Biochemist: The target is the YlxR domain-containing protein from [Eubacterium] infirmum: MSKEKPMRRCIACMESKAQDELFRLVDEGETISFDFTRRKAGRGAYVCKCKDCFDRACNKRAFERVFKRKISQANIEMLRGEFDAKIQV

The starting antibody Fv, numbered sequentially along each chain, is: VH: EVQLVESGGGLVQPGRSLRLSCTTSGFTFSDYFMSWFRQAPGKGLEWVGFIIIKAYGGTAEYAAFVKGRFTISRDDSRSIAYLQMTSLKPEDTAVYYCSRLDKPHWIPDYWGQGTLVTVSS VL: DILMTQTPLSLSVTPGQPASISCKSSQSLVRSGSITWLYWYLQKPGQSPQLLIYEASNRASGVPERFSGSGSGTDFTLKIRRVEAEDVGVYYCMQSLEDSPTFGQGTKVEIK

Structural biologist: Every structure and change in binding here is predicted, not measured.

Biochemist: Where does the first trial, light R31Y/G33N, land relative to the starting design, our reference?

Structural biologist: Below it, by prediction. In CDR-L1, Arg31 lies against target Asn59 and hydrogen-bonds to its backbone, while Gly33 grazes target Asp55. The variant has no reliable pose, so its contacts are unknown.

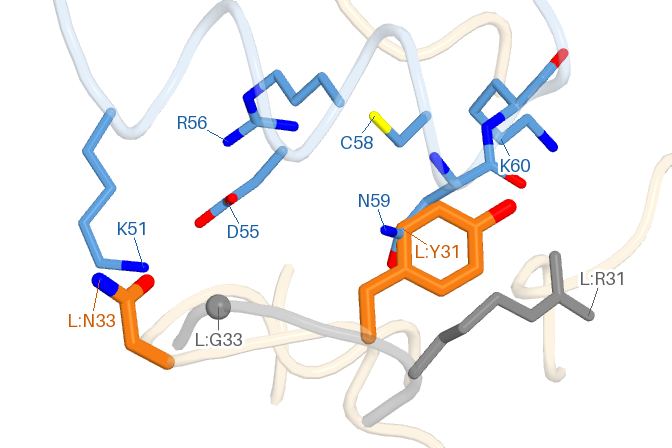
Light R31Y/G33N overlaid on the reference pose, with old side chains gray, new ones orange and target residues, including Asp55 and Asn59, blue. The close-ups each come from a single predicted structure, whose polar contacts are dashed; the text counts only contacts that most of the models share.

Biochemist: Should light W37V/S96Q go into affinity maturation?

Structural biologist: No, it is predicted to undermine binding. Light Trp37 covers target Arg56, Asn59 and Lys60 and hydrogen-bonds to Asn59; light Ser96 hydrogen-bonds to Lys60. Valine probably cannot replace that broad ring, but the variant's placement is uncertain and either mutation could be responsible.

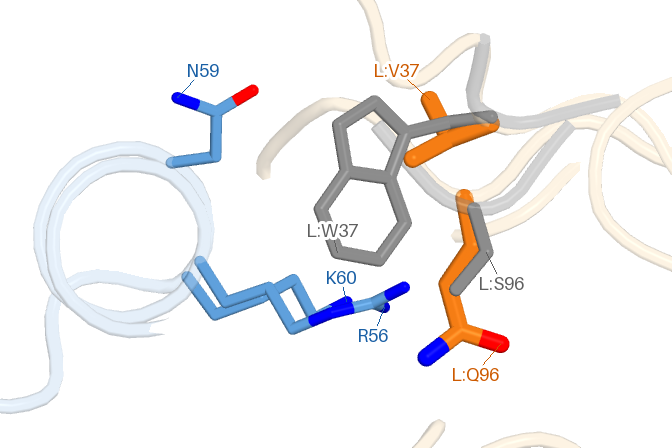
Light W37V/S96Q overlaid on the reference pose near target Arg56, Asn59 and Lys60.

Biochemist: Does the binder attach better after heavy Y56L?

Structural biologist: No, about as before in the prediction. This CDR-H2 tyrosine rests on target Met14 and Val66, and leucine keeps only Met14, apparently enough. Light Ser32 gains a backbone hydrogen bond to target Asn59 as light Trp37 loses its bond there. The reference stays.

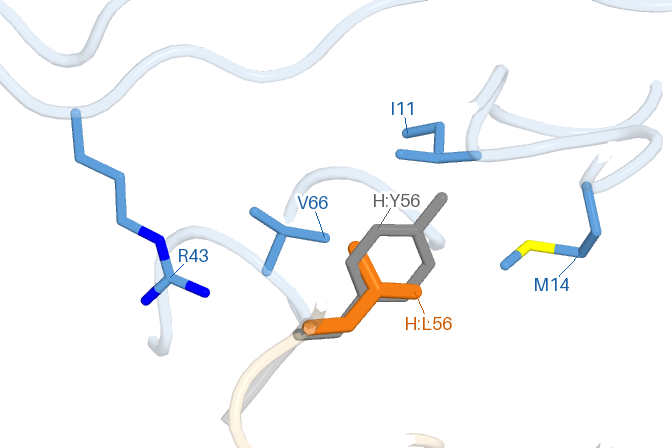
Heavy Y56L near target Met14 and Val66, with the old binder overlaid on the new pose.

Biochemist: Is heavy F33M with light S32N/G33A/S96G a gain or a loss?

Structural biologist: A predicted loss, with no dependable pose. The mutations alter heavy Phe33 against target Arg65, light Ser32 bonded to target Asn59 and Arg80, light Ser96 bonded to target Lys60, and light Gly33. Their effects cannot be separated.

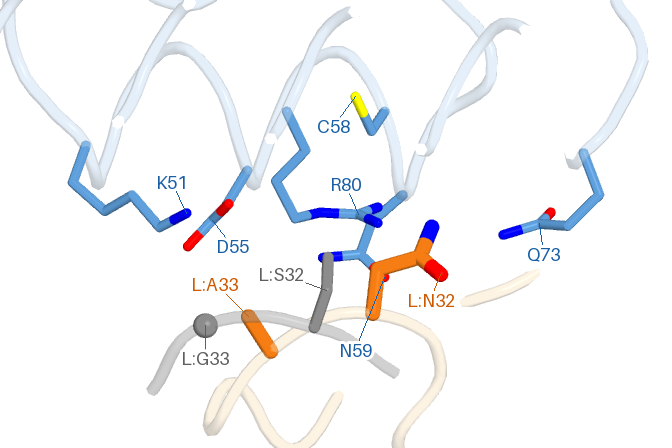
Light S32N/G33A near target Asp55, Asn59 and Arg80.

Biochemist: Where does light G33A alone land?

Structural biologist: Below the reference, the prediction says, and without a settled pose. Glycine's faint contact with target Asp55 doesn't explain that. Perhaps the loop needs a backbone shape that glycine allows, or lacks room for a methyl group.

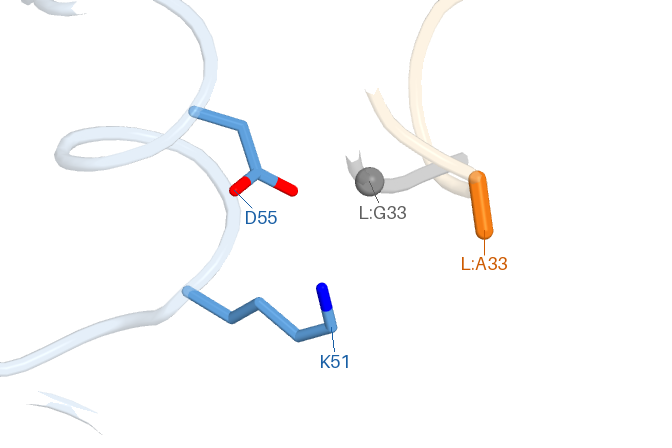
Light G33A overlaid on the reference pose near target Lys51 and Asp55.

Biochemist: Should we take light G33N/I35N forward?

Structural biologist: No, binding is expected to suffer. Light Ile35 leans on target Arg56, whose hydrocarbon stem may suit isoleucine better than polar asparagine. But no trustworthy pose emerges, and replacing the glycine could be enough by itself.

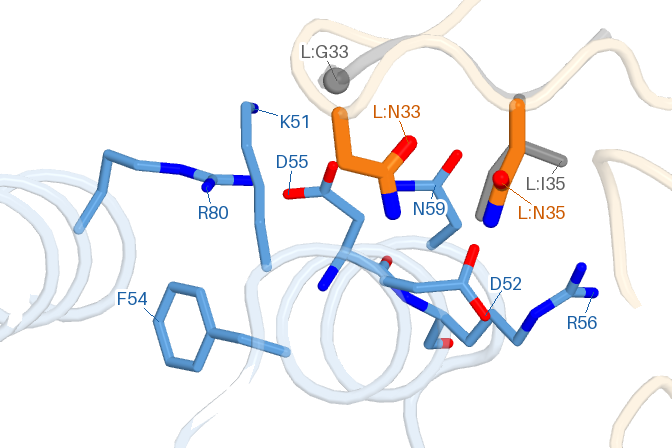
Light G33N/I35N overlaid on the reference pose near target Asp55 and Arg56.

Biochemist: Does heavy F33N make it attach better?

Structural biologist: No, less well as modelled, and its position becomes uncertain. This CDR-H1 phenylalanine lies against target Arg65. Aromatic rings pair well with arginine, and this reference may depend on that support.

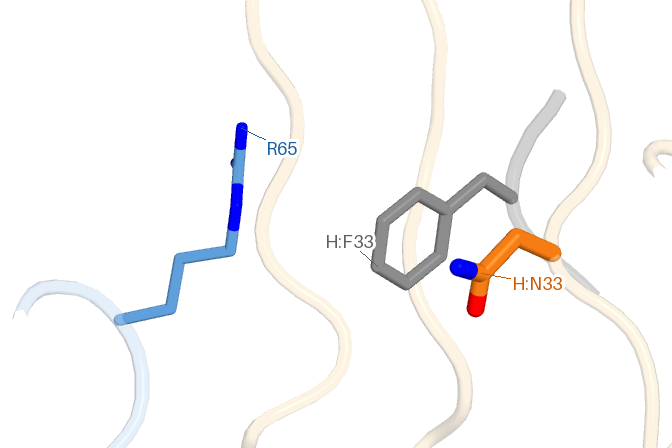
Heavy F33N near target Arg65.

Biochemist: Gain or loss for heavy I52T/A55F?

Structural biologist: A large predicted gain, and the new reference. In CDR-H2, Ala55 had no lasting contact, whereas phenylalanine reaches target Arg9, Ile11, Met14 and Val66. Heavy Tyr56 adds a hydrogen bond to the target's Ile11 backbone, though heavy Lys103 and Trp106 lose packing on target Met14 and Lys60, respectively. Covering that largely hydrophobic patch is the likely benefit, since heavy residue 52 only brushes target Arg65 either way, but neither mutation is isolated.

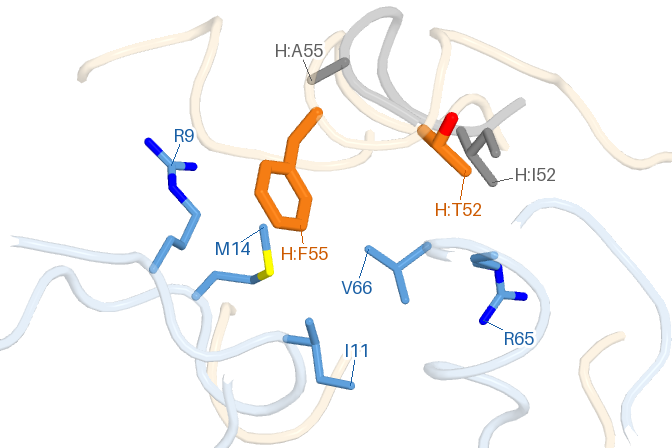
Heavy I52T/A55F near target Arg9, Ile11, Met14, Arg65 and Val66.

Biochemist: Where does light S32T/I35L fall against that reference?

Structural biologist: It is predicted to fall below. Light Ser32 hydrogen-bonds to target Asn59 and Arg80; threonine merely rests on Arg80, and light Trp37 also loses its Asn59 bond. Leucine retains isoleucine's contacts with target Asp55 and Arg56, so I suspect threonine's extra methyl disturbs the polar network.

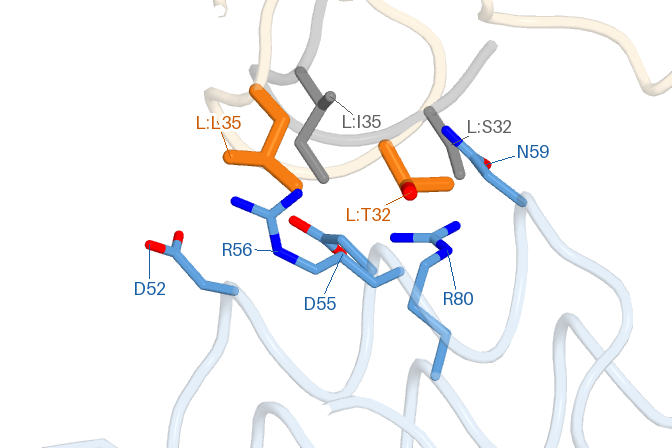
Light S32T/I35L near target Asp55, Arg56, Asn59 and Arg80.

Biochemist: Does heavy F55Q/K103R/H105E with light I35F belong in maturation?

Structural biologist: No, predicted binding drops sharply, leaving no credible pose. In the reference, heavy Lys103 forms a salt bridge with target Glu15, heavy His105 hydrogen-bonds to target Arg56, and light Ile35 sits against Asp55 and Arg56. Putting polar glutamine on heavy Phe55's hydrophobic patch is a plausible cause, though unproven.

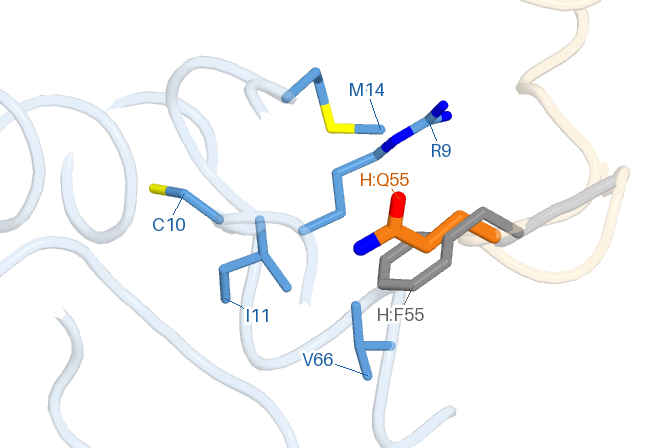
Heavy F55Q near target Arg9, Ile11, Met14 and Val66.

Biochemist: Is attachment better with heavy P104Q and light R31S/I35R/L97D?

Structural biologist: No, it is computed to be weaker. Light Arg35 forms salt bridges with target Asp52 and Asp55 but sits near Arg56, where like charges may repel. Light Asp97 gains a hydrogen bond to target Asn59, while light residues 31 and 37 lose theirs. Heavy Gln104 keeps proline's backbone bond to target Arg56, but heavy His105 loses its bond there and heavy Phe55 leaves target Met14. The new pairings apparently don't compensate.

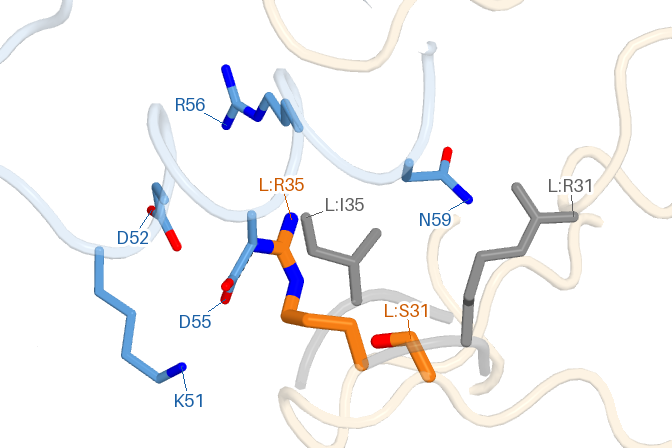
Light R31S/I35R near target Asp52, Asp55, Arg56 and Asn59.

Biochemist: Is heavy K103R alone a gain or a loss?

Structural biologist: A wash in the prediction, so the reference stands. This CDR-H3 arginine preserves lysine's salt bridge with target Glu15, and adds packing and a hydrogen bond to the backbone at target Met14. Either positive side chain seems to serve.

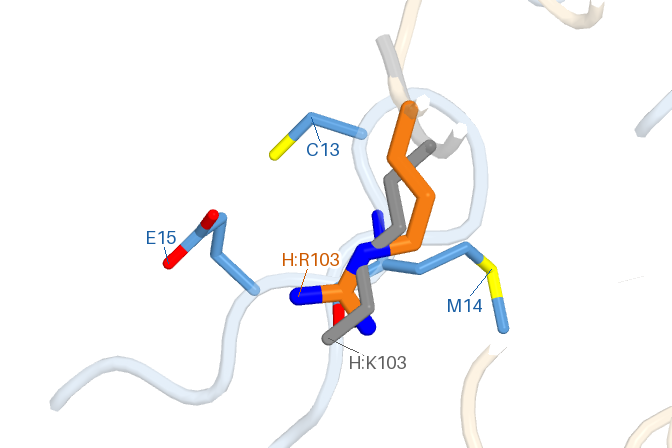
Heavy K103R near target Cys13, Met14 and Glu15.

Biochemist: Where does heavy F50Y/I53F/H105Y with light I35L land?

Structural biologist: Far below the reference, as modelled. Heavy Tyr50 gains a hydrogen bond to target Arg65, heavy Phe53 stays on target Met14, and light Leu35 trades target Asp55 for Asp52. However, heavy Tyr105 loses histidine's bond to target Arg56. Also gone are heavy Asp31's salt bridge with target Arg9 and heavy Trp106's bond to the target's Ala12 backbone. The bulkier rings may shift the fit.

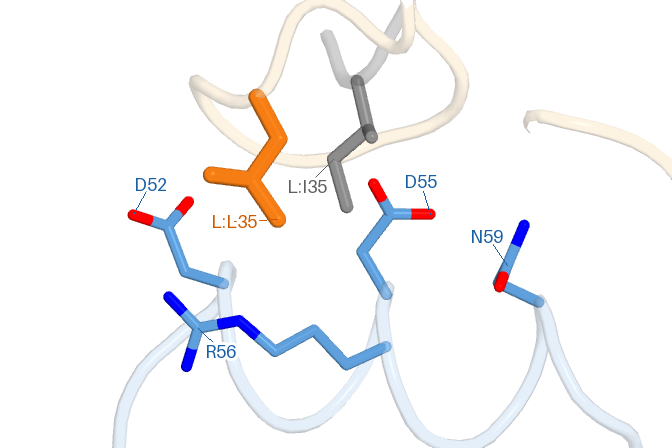
Light I35L near target Asp52, Asp55 and Arg56.

Biochemist: Should heavy D31V/F33M with light S32T/E55D go forward?

Structural biologist: No, it is expected to weaken binding. Valine cannot make heavy Asp31's salt bridge with target Arg9, and light Thr32 again loses serine's bonds to target Asn59 and Arg80. Those seem the likeliest costs, since light Asp55 keeps glutamate's salt bridge with target Arg56, and heavy Phe33 had no stable contact left to lose.

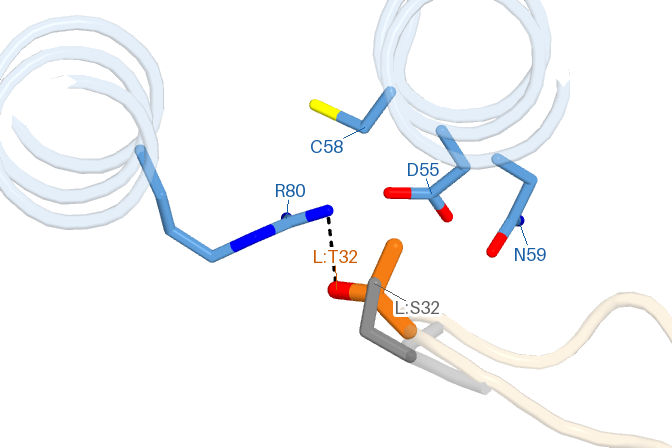
Light S32T near target Asp55, Asn59 and Arg80.

Biochemist: Does it attach better with heavy Y56L/K103R and light R31S/S96N?

Structural biologist: Yes, by prediction, and this becomes the reference. Heavy Leu56 packs against target Ile11 and Met14, giving up tyrosine's hydrogen bond and its contacts with Arg65 and Val66. Heavy Arg103 keeps the bridge to target Glu15 and adds Met14 packing, although near positive Arg9. Light Asn96 preserves the bonds to target Lys60, while light Ser31 only skims target Asn59. Elsewhere, heavy Thr52 settles against target Arg65 and light Ile35 reaches target Asp52. Each heavy mutation was neutral alone in earlier backgrounds, and the contacts single out no cause.

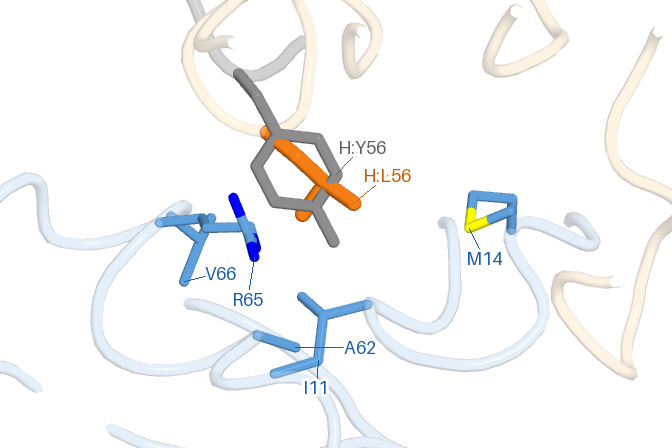
Heavy Y56L near target Ile11, Met14, Arg65 and Val66.

Biochemist: Gain or loss for heavy P104I with light S34N/I35V/L97I?

Structural biologist: A large predicted loss. Heavy Ile104 keeps the backbone bond to target Arg56 but loses proline's packing on target Cys13. Light Val35 hardly reaches target Asp52 and Arg56, where isoleucine fitted closely. Light residues 34 and 97 had only marginal contacts. Looser packing and the loss of proline's rigidity could both contribute.

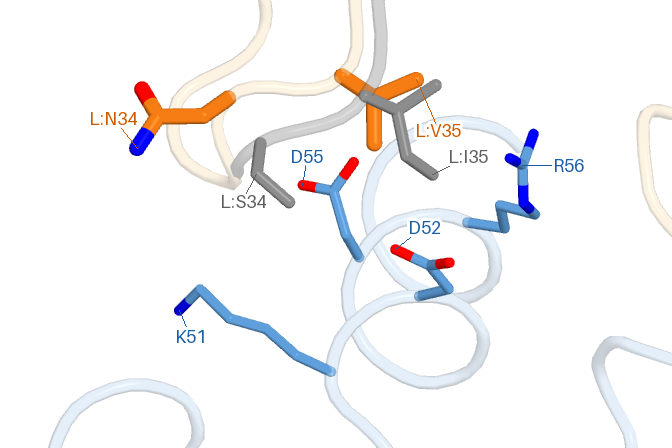
Light S34N/I35V near target Lys51, Asp52, Asp55 and Arg56.

Biochemist: Where does heavy F33N land against the present reference?

Structural biologist: Above it in the prediction, so it is kept. Here heavy Phe33 rests on target Met14 rather than Arg65, and asparagine scarcely touches it. Heavy Phe55 gains packing on target Cys10, and heavy Pro104 on target Arg56. This mutation hurt the starting design; perhaps, with CDR-H2 now covering the patch, a smaller residue lets the loops settle closer.

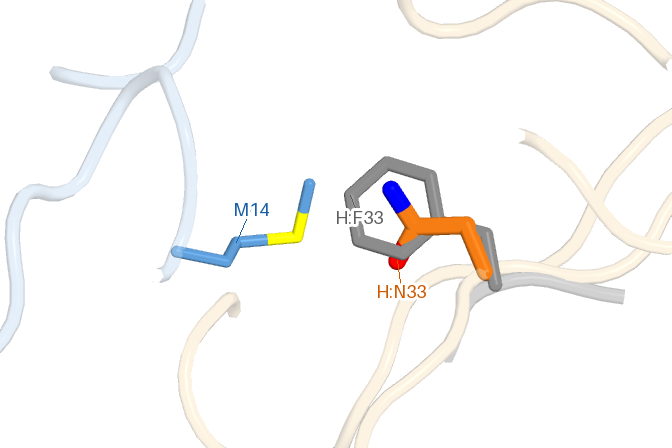
Heavy F33N near target Met14.

Biochemist: Which design is best overall?

Structural biologist: That one, with heavy F33N/I52T/A55F/Y56L/K103R and light R31S/S96N. It is predicted to bind far better than the start, with a confidently modelled interface: VH: EVQLVESGGGLVQPGRSLRLSCTTSGFTFSDYNMSWFRQAPGKGLEWVGFITIKFLGGTAEYAAFVKGRFTISRDDSRSIAYLQMTSLKPEDTAVYYCSRLDRPHWIPDYWGQGTLVTVSS VL: DILMTQTPLSLSVTPGQPASISCKSSQSLVSSGSITWLYWYLQKPGQSPQLLIYEASNRASGVPERFSGSGSGTDFTLKIRRVEAEDVGVYYCMQNLEDSPTFGQGTKVEIK

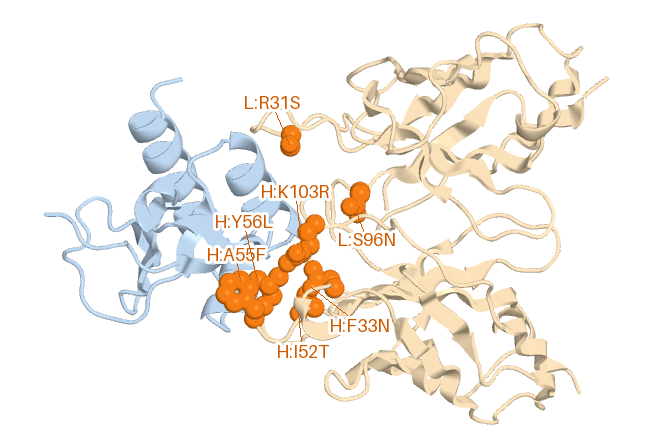
The final complex, with the target pale blue, the binder pale orange and side chains that differ from the start as orange spheres.

Biochemist: What does this target want from a binder?

Structural biologist: The predictions favor hydrophobic cover from Arg9 to Met14 on the target, supplied by heavy Phe55, Ile53, Leu56, Pro104 and Trp106. Around that, they favor complementary charges: heavy Asp31 for target Arg9, a positive heavy residue 103 for target Glu15, heavy Glu61 and light Asp99 for target Arg61 and Arg65, and an acidic light residue 55 for target Arg56.

Along the target helix from Asp52 to Lys60, they favor packing by light Ile35 and Trp37, with serine or asparagine at light 96 bonding to Lys60. Light Ser32 supplies a small hydroxyl for target Arg80.

They argue against replacing light Gly33. More tentatively, because those mutations came in groups, they disfavor changing light Ser32 or Ile35, making heavy 55 polar, or crowding in several larger rings. Heavy 33 depends on its surroundings: phenylalanine is favored in the starting design, and asparagine once the neighboring loops are remodelled.